Biochemist: What is the target, and where does the binder sit on it?

Structural biologist: It is a DUF6922 domain-containing protein from Cytophagales, and the sequence in hand may be only one domain of it. "DUF" marks a domain of unknown function. Its sequence is: MMLKLRRPLFWDIKESDIEKVIAESPEWVIPRVFDYGTLADIREVINLYGEEKTKEMLSRNKMKPLVRSMAYLFLQFDPEKRYAS

The modelled site combines a loop, Trp11 to Lys14, with helical residues between Asp17 and Tyr36. Ser25 adds a short loop stretch, and Lys64 and Pro65 lie at the edge. The surface is mixed: Trp28, Val21 and Pro31 offer greasy area, while Asp12, Asp17, Lys20 and Asp35 bring charge.

Biochemist: The binder is a nanobody, numbered sequentially along the chain. This is the starting design, and so the first parent: QVQLVESGGALVQPGGSLRLSCAASGFTFDIYTGRWYRQAPGKEREWVAGMLSGTHFTSYEDSVKGRFTISRDDARNTVYLQMNSLKPEDTAVYYCNVGYLRSYWGQGTQVTVSS

This is the structural model for those sequences.
Amino acid sequence: MMLKLRRPLFWDIKESDIEKVIAESPEWVIPRVFDYGTLADIREVINLYGEEKTKEMLSRNKMKPLVRSMAYLFLQFDPEKRYAS
Amino acid sequence: QVQLVESGGALVQPGGSLRLSCAASGFTFDIYTGRWYRQAPGKEREWVAGMLSGTHFTSYEDSVKGRFTISRDDARNTVYLQMNSLKPEDTAVYYCNVGYLRSYWGQGTQVTVSS
């Protein structure tokens, strides 16, 4: 019954739904954590779903500036090529 | 300046149907929750239904399951509550909330179910 992600990340979700949301809705959870989570939360969400799933889910929507920065920092993922190498 | 405008509340007979709308303006976000609450006279505001944007996830309070359906229209930034088989117990002011912002509430829309 212990949640794999910090409960405060889900302030707008009915308490009894949080575990199901984490299990079933990574496409919603991953961008939420990259936007509102701490650096530790971002590490945890990557550990939970894996790097490839995390990149896949982040690419489904245009990334906000903070989310784009975090994707680059943690995953070296820069699909909009903002951080030229 | 975020605004939420609920509409669609009316007086209906038991067994009737209504569709409530919650139009959001002043922001655009790809990731959010849509939620409906209601408050009957003399009672606390209670959660009714919720959904996650961009997913098929929905959740309902037990007393409305099978009768109410939450949905959204991404093009219009609008969340809906379809209410079927209405009962007198559903009489309340209905409020919507867009959950990424904890404190935003609309003015509410009155639903009255009476013979």

How far can the outcomes be trusted?

Structural biologist: Nobody has measured these affinities; structures and outcomes alike are computed, so read every verdict as a prediction.

Biochemist: Start in CDR3, with tyrosine 100 to arginine. Will the target be bound less tightly after this mutation?

Structural biologist: No, about equally tightly, by prediction, so the parent stays as it is. In the parent, the binder's Tyr100 only grazes the target's Trp11, Asp12 and Tyr36. Arg100 gains a salt bridge with the target's Asp35 and a hydrogen bond to its Tyr36, but it also brings its positive charge close to the target's Lys64. That repulsion may offset the gains.

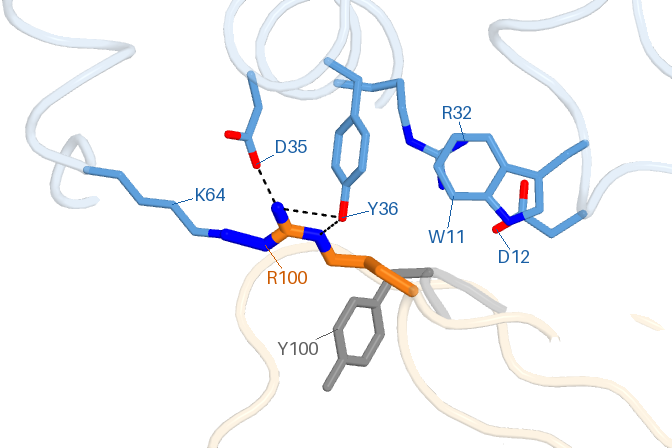
Tyrosine 100 to arginine in close-up, with the old side chain gray, the new one orange and the target's residues, including Asp35, Tyr36 and Lys64, blue. These views use one predicted model apiece and draw its polar contacts as dashes; the description keeps to bonds found in a majority of the models.

Biochemist: Next, CDR1: phenylalanine 29 to isoleucine. Would this variant outcompete the parent for the target?

Structural biologist: No, plausibly it would lose by a wide margin, and the parent is kept. Phe29 makes only slight contact with the target's Lys64 in the parent. With Ile29, the model no longer settles on a pose worth trusting, so there are no new contacts to read. Isoleucine is greasy too, so the missing aromatic ring may be what matters, though such a light contact doesn't explain so large a drop.

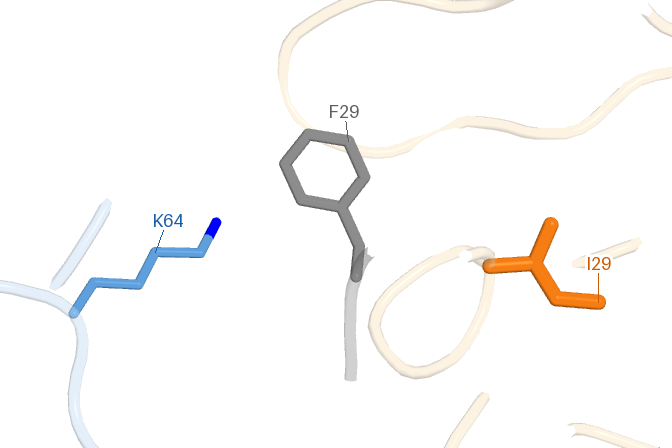
Phenylalanine 29 to isoleucine, with the variant laid onto the earlier design's pose, near the target's Lys64.

Biochemist: On to CDR2, with leucine 52 to glycine. I need a binder at least as good as the parent. Does this variant clear that bar?

Structural biologist: No, it is predicted to fall far short, and the parent remains. Leu52 lies against the target's Val21 and Trp28, a greasy patch. Glycine has no side chain to cover it, and the model loses its grip on how the two proteins dock. The likely cause is the lost hydrophobic contact.

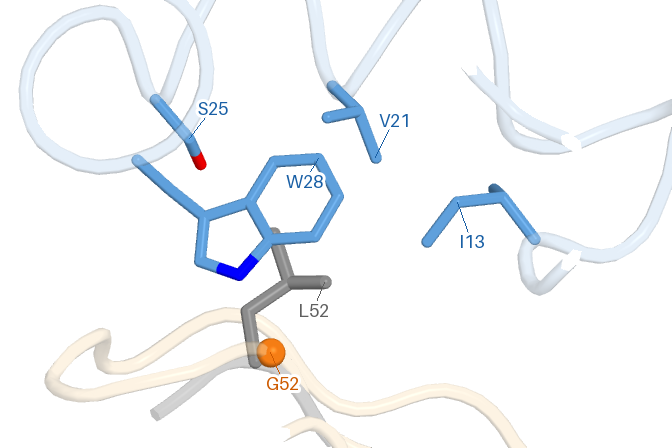
Leucine 52 to glycine, with the variant laid onto the earlier design's pose, beside the target's Ile13, Val21, Ser25 and Trp28.

Biochemist: Also in CDR2, serine 59 to aspartate. Will the target be bound less tightly after that?

Structural biologist: Yes, much less tightly, according to the prediction, so the parent is unchanged. Ser59 hydrogen-bonds to the target's Asp17. Aspartate places a second negative charge beside that acid, and no reliable pose comes out. Repulsion between the two acids is a reasonable inference.

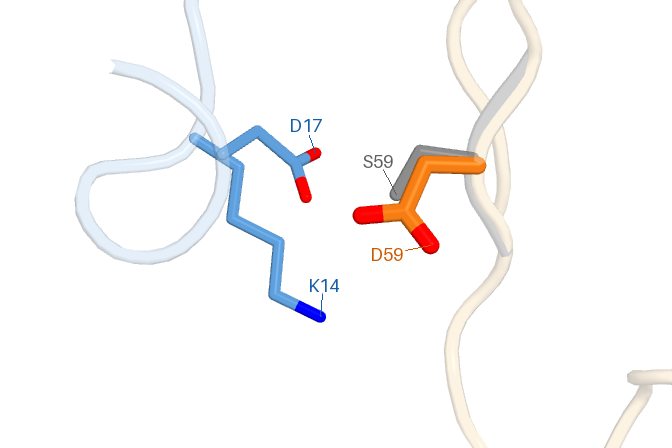
Serine 59 to aspartate, with the variant laid onto the earlier design's pose, beside the target's Lys14 and Asp17.

Biochemist: What about glycine 54 to leucine, again in CDR2? Would that variant outcompete the parent?

Structural biologist: No, plausibly it would lose badly, and the parent carries on. The contacts don't explain why. Gly54 just brushes the target's Glu27, and Leu54 lightly touches Glu27, Trp28 and Asn61, so contact slightly increases. The added bulk may strain the loop or its fit, but that is a guess.

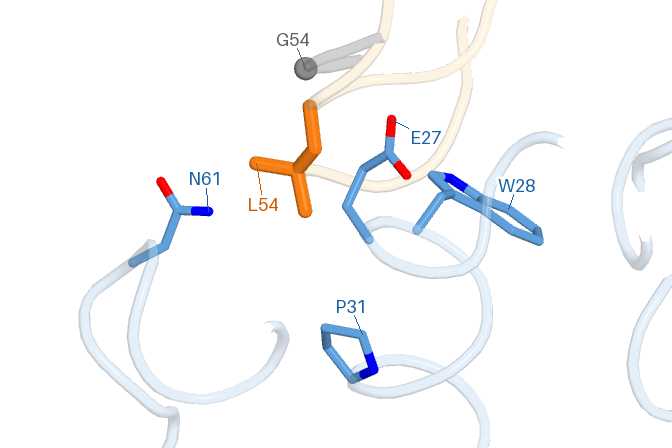
Glycine 54 to leucine, beside the target's Glu27, Trp28, Pro31 and Asn61.

Biochemist: Phenylalanine 57 to lysine, still in CDR2. Does this variant at least equal the parent?

Structural biologist: No, the prediction puts it far below, and the parent stands. Phe57 rests against the target's Asp17, Lys20 and Val21. Lysine gives up the aromatic ring and brings a positive charge to a spot that already holds Lys20. The model then finds no dependable placement. Losing the ring's broad contact is probably a large part of the damage.

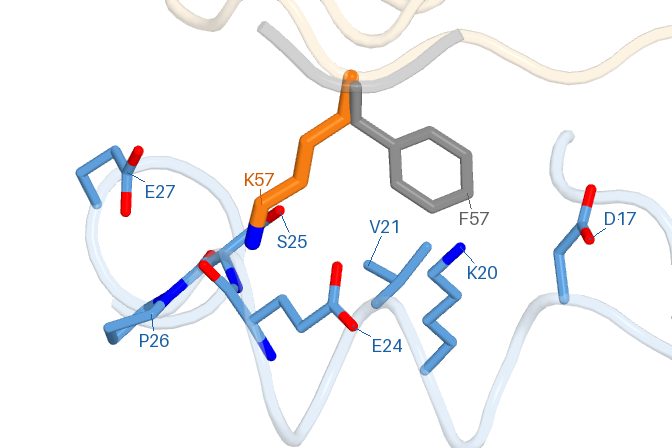
Phenylalanine 57 to lysine, with the variant laid onto the earlier design's pose, beside target residues including Asp17, Lys20 and Val21.

Biochemist: Back to CDR1 for arginine 35 to asparagine. Will the target be bound less tightly after this mutation?

Structural biologist: No, more tightly, by prediction. The variant ranks plainly better and becomes the new parent, so Asn35 is carried forward. Arg35 lies against the target's Asp12, whereas Asn35 hardly reaches it. The gains are elsewhere in CDR1: Phe29 now sits against the target's Pro65, and Tyr32 against its Asp35. The shorter side chain may let these neighbors settle better, which would outweigh the contact given up at Asp12.

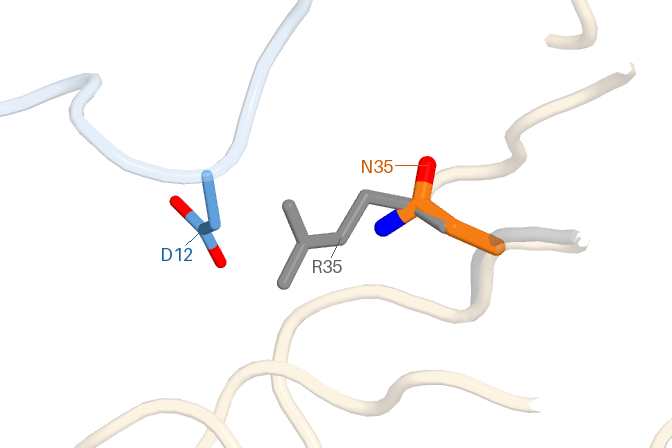
Arginine 35 to asparagine, beside the target's Asp12.

Biochemist: With Asn35 in place, consider serine 59 to alanine. Would this variant outcompete the parent?

Structural biologist: No, plausibly it would lose heavily, and the Asn35 parent is retained. Ser59 still hydrogen-bonds to the target's Asp17 in this parent. Alanine is similar in size but cannot make that bond, and the predicted docking becomes unreliable. The hydrogen bond itself therefore seems to matter.

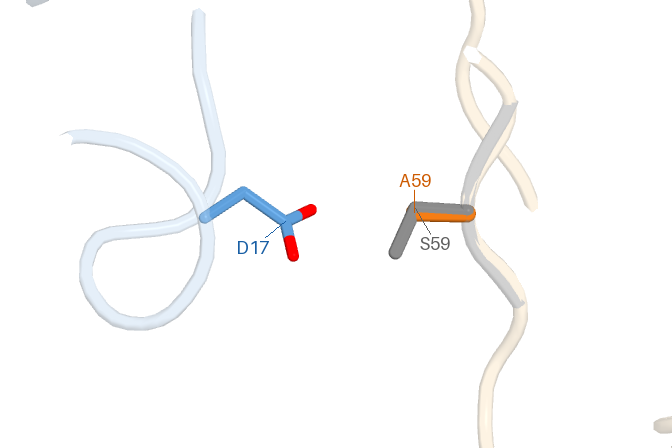
Serine 59 to alanine, with the variant laid onto the earlier design's pose, beside the target's Asp17.

Biochemist: Serine 59 to aspartate can be asked again, now beside Asn35. Does it match the parent or better it?

Structural biologist: Neither; it is predicted to fall far short here too, and the parent holds. Once more the hydrogen bond from Ser59 to the target's Asp17 is replaced by an acid facing an acid, and no convincing pose emerges. The change at position 35 doesn't rescue it, which fits the idea of charge repulsion.

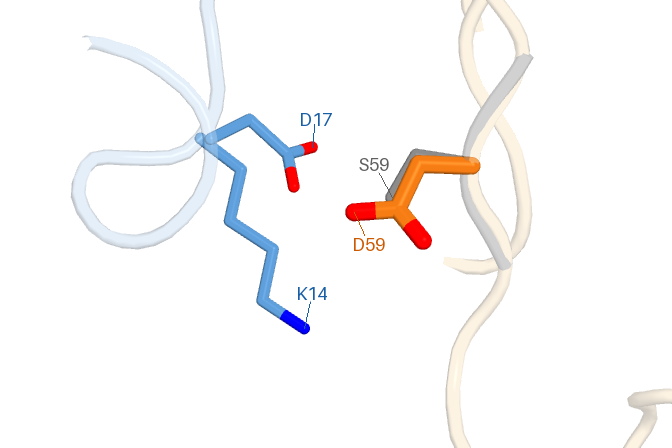
Serine 59 to aspartate in the Asn35 background, with the variant laid onto the earlier design's pose, beside the target's Lys14 and Asp17.

Biochemist: Phenylalanine 57 to leucine keeps that position greasy. Will the target be bound less tightly?

Structural biologist: Yes, far less tightly, the model suggests, so the parent is unchanged. Phe57 covers the target's Asp17, Lys20 and Val21. Leucine is hydrophobic but smaller and not aromatic, and the pose is lost just as it is with lysine. Greasiness alone is apparently not enough here; the ring's size and flat face probably count.

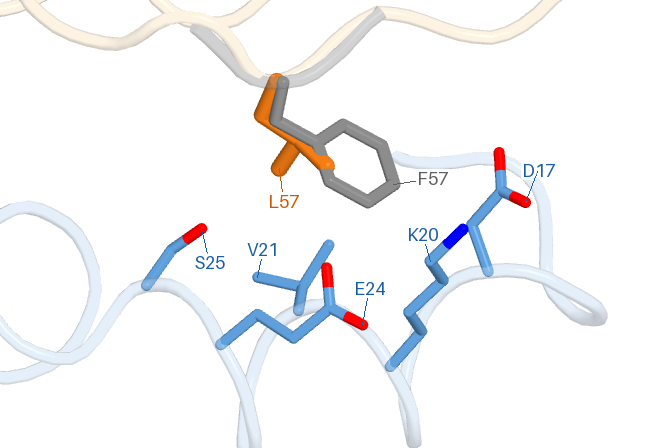
Phenylalanine 57 to leucine, with the variant laid onto the earlier design's pose, beside target residues including Asp17, Lys20 and Val21.

Biochemist: Threonine 55 to tyrosine puts a larger side chain in CDR2. Would it outcompete the parent?

Structural biologist: No, plausibly it would lose, though by less than the mutations at Ser59 or Phe57. The parent stays. Thr55 sits against the target's Glu27 and Trp28, while Tyr55 keeps no steady contact with the target at all. The bulkier side chain may simply not fit in the space threonine fills.

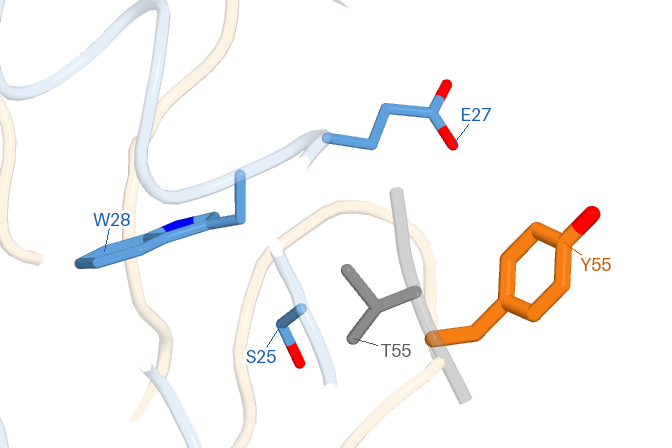
Threonine 55 to tyrosine, beside the target's Ser25, Glu27 and Trp28.

Biochemist: Leucine 52 to serine is a small, polar replacement. I need something at least as good as the parent. Does it qualify?

Structural biologist: No, it is expected to come out far worse, and the parent is kept. Leu52 covers the target's Val21 and Trp28. Serine is too short and too polar to replace that greasy contact, and the model gives no pose to rely on. Glycine at this position meets the same fate, so hydrophobic bulk looks necessary.

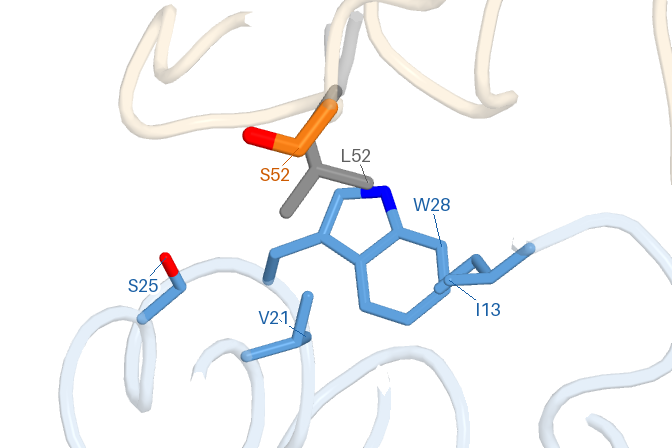
Leucine 52 to serine, with the variant laid onto the earlier design's pose, beside the target's Ile13, Val21, Ser25 and Trp28.

Biochemist: Over to CDR3, with leucine 101 to asparagine. Will the target be bound less tightly after this one?

Structural biologist: No, more tightly, by prediction. It ranks plainly better and becomes the parent, which now carries both Asn35 and Asn101. The backbone at position 101 hydrogen-bonds to the target's Tyr36 before and after. What is new is the asparagine side chain resting against that same tyrosine. A polar side chain may suit this spot better than leucine does.

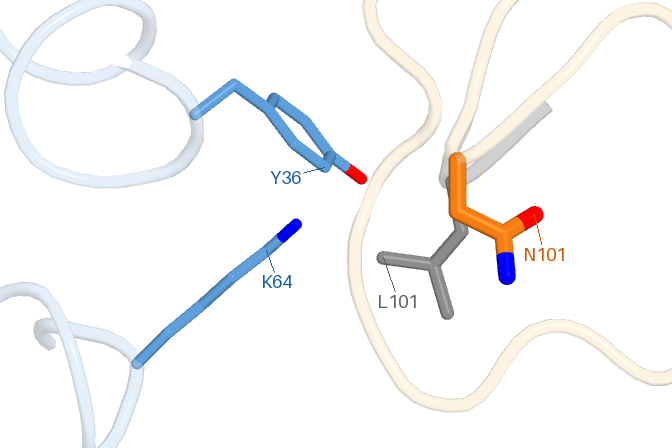
Leucine 101 to asparagine, beside the target's Tyr36 and Lys64.

Biochemist: Glycine 99 to alanine adds just a methyl group in CDR3. Would this variant outcompete the new parent?

Structural biologist: No, plausibly it would lose, by a plain margin rather than a huge one, and the parent remains. Contacts actually increase: Ala99 presses against the target's Trp11 and Asp12, which Gly99 scarcely meets. Phe29 also reaches the target's Lys62 and Met63, and Tyr100 its Lys64. But Thr55 loses its contact with the target's Trp28. The extra methyl may push the binder slightly out of place, though the contacts don't settle it.

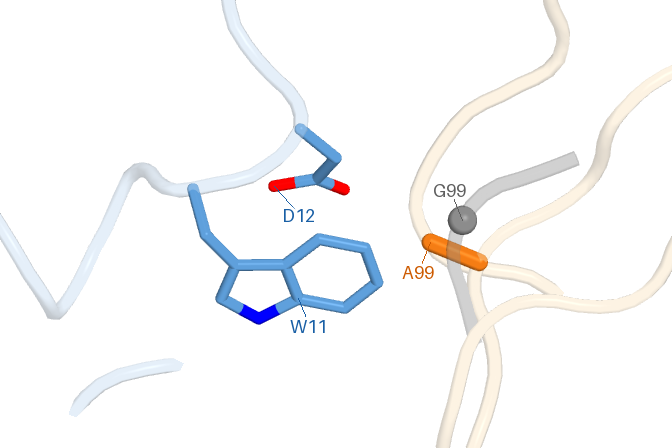
Glycine 99 to alanine, beside the target's Trp11 and Asp12.

Biochemist: Phenylalanine 29 to leucine returns to CDR1. Is this variant at least as good as the parent?

Structural biologist: No, it is predicted to be far worse, so the parent stands. Phe29 now sits against the target's Lys64 and Pro65, and Leu29 keeps no steady contact. Tyr32 gives up Trp28, Arg32 and its hydrogen bond to Asp35, gaining one to Tyr36. Thr33 picks up Ile13, and the Asn35 side chain hydrogen-bonds to the backbone of Asp12, all on the target. Those gains don't compensate. Isoleucine fails here as well, so an aromatic ring seems to be needed.

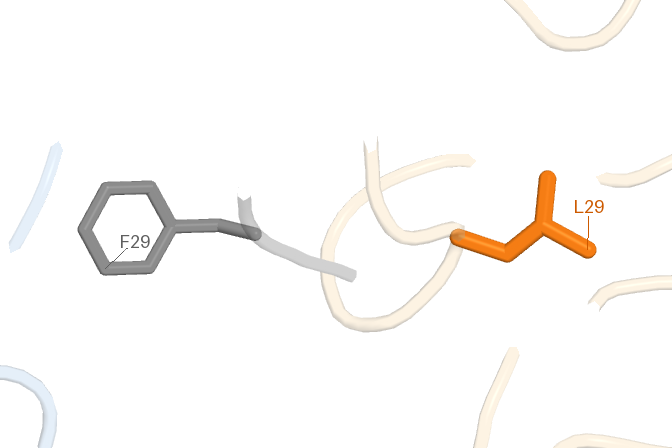
Phenylalanine 29 to leucine, with the old binder laid onto the new pose and no target residue close enough to be drawn.

Biochemist: Asparagine 35 to arginine restores the starting residue, now alongside Asn101. Will the target be bound less tightly?

Structural biologist: Yes, much less tightly, by prediction, and the parent is kept. Arg35 regains its contact with the target's Asp12, but Phe29 loses both Lys64 and Pro65. This mirrors the earlier exchange at position 35, and suggests that Phe29's placement is worth more than the contact with Asp12.

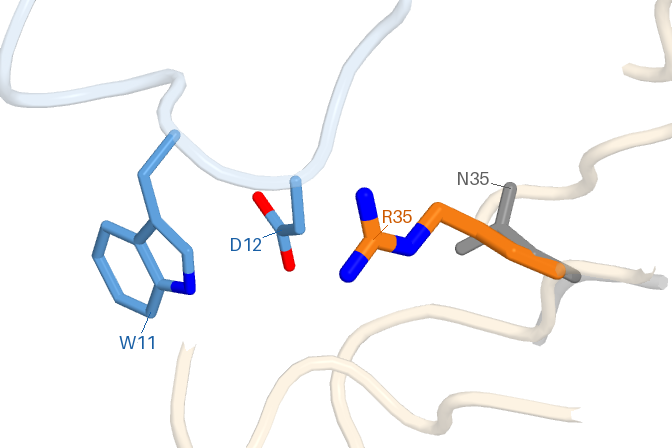
Asparagine 35 to arginine, beside the target's Trp11 and Asp12.

Biochemist: So which design is the best overall?

Structural biologist: The parent with two mutations, arginine 35 to asparagine and leucine 101 to asparagine. It is predicted to be far better than the start, with a confident interface: QVQLVESGGALVQPGGSLRLSCAASGFTFDIYTGNWYRQAPGKEREWVAGMLSGTHFTSYEDSVKGRFTISRDDARNTVYLQMNSLKPEDTAVYYCNVGYNRSYWGQGTQVTVSS

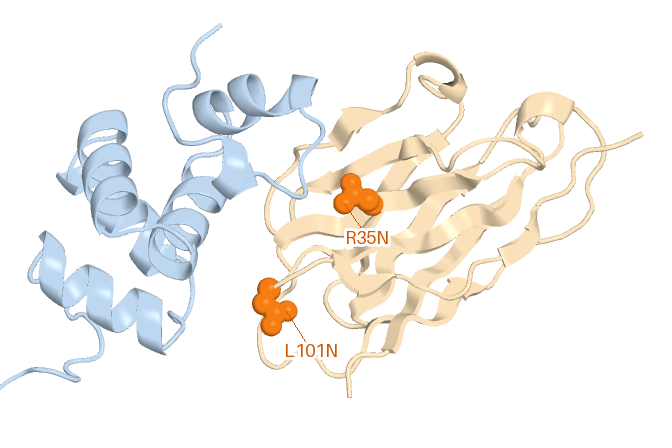
The whole final complex, with the target pale blue, the binder pale orange and the side chains that differ from the start shown as orange spheres.

Biochemist: What does this target want from a binder?

Structural biologist: The predictions favor a greasy CDR2 core. Keep leucine at 52, against the target's Val21 and Trp28, since glycine and serine both fail. Keep phenylalanine at 57, over Asp17, Lys20 and Val21, since lysine and leucine both fail. At 59, keep serine for its hydrogen bond to Asp17, and avoid an acid or a side chain that cannot make that bond. Threonine suits 55 better than tyrosine does.

In CDR1, they favor an aromatic at 29, near Lys64 and Pro65, and a short asparagine at 35 rather than arginine, apparently because it helps Phe29 settle. In CDR3, asparagine at 101 is preferred to leucine beside Tyr36. Glycine looks best left alone at 54 and 99, though each rests on a single variant and the reasons are unclear. Position 100 seems more tolerant: arginine matched tyrosine, but only in the starting background.

Tyr32, Thr33 and Trp47 also touch the target in the final model. None was varied, so how much they matter remains open.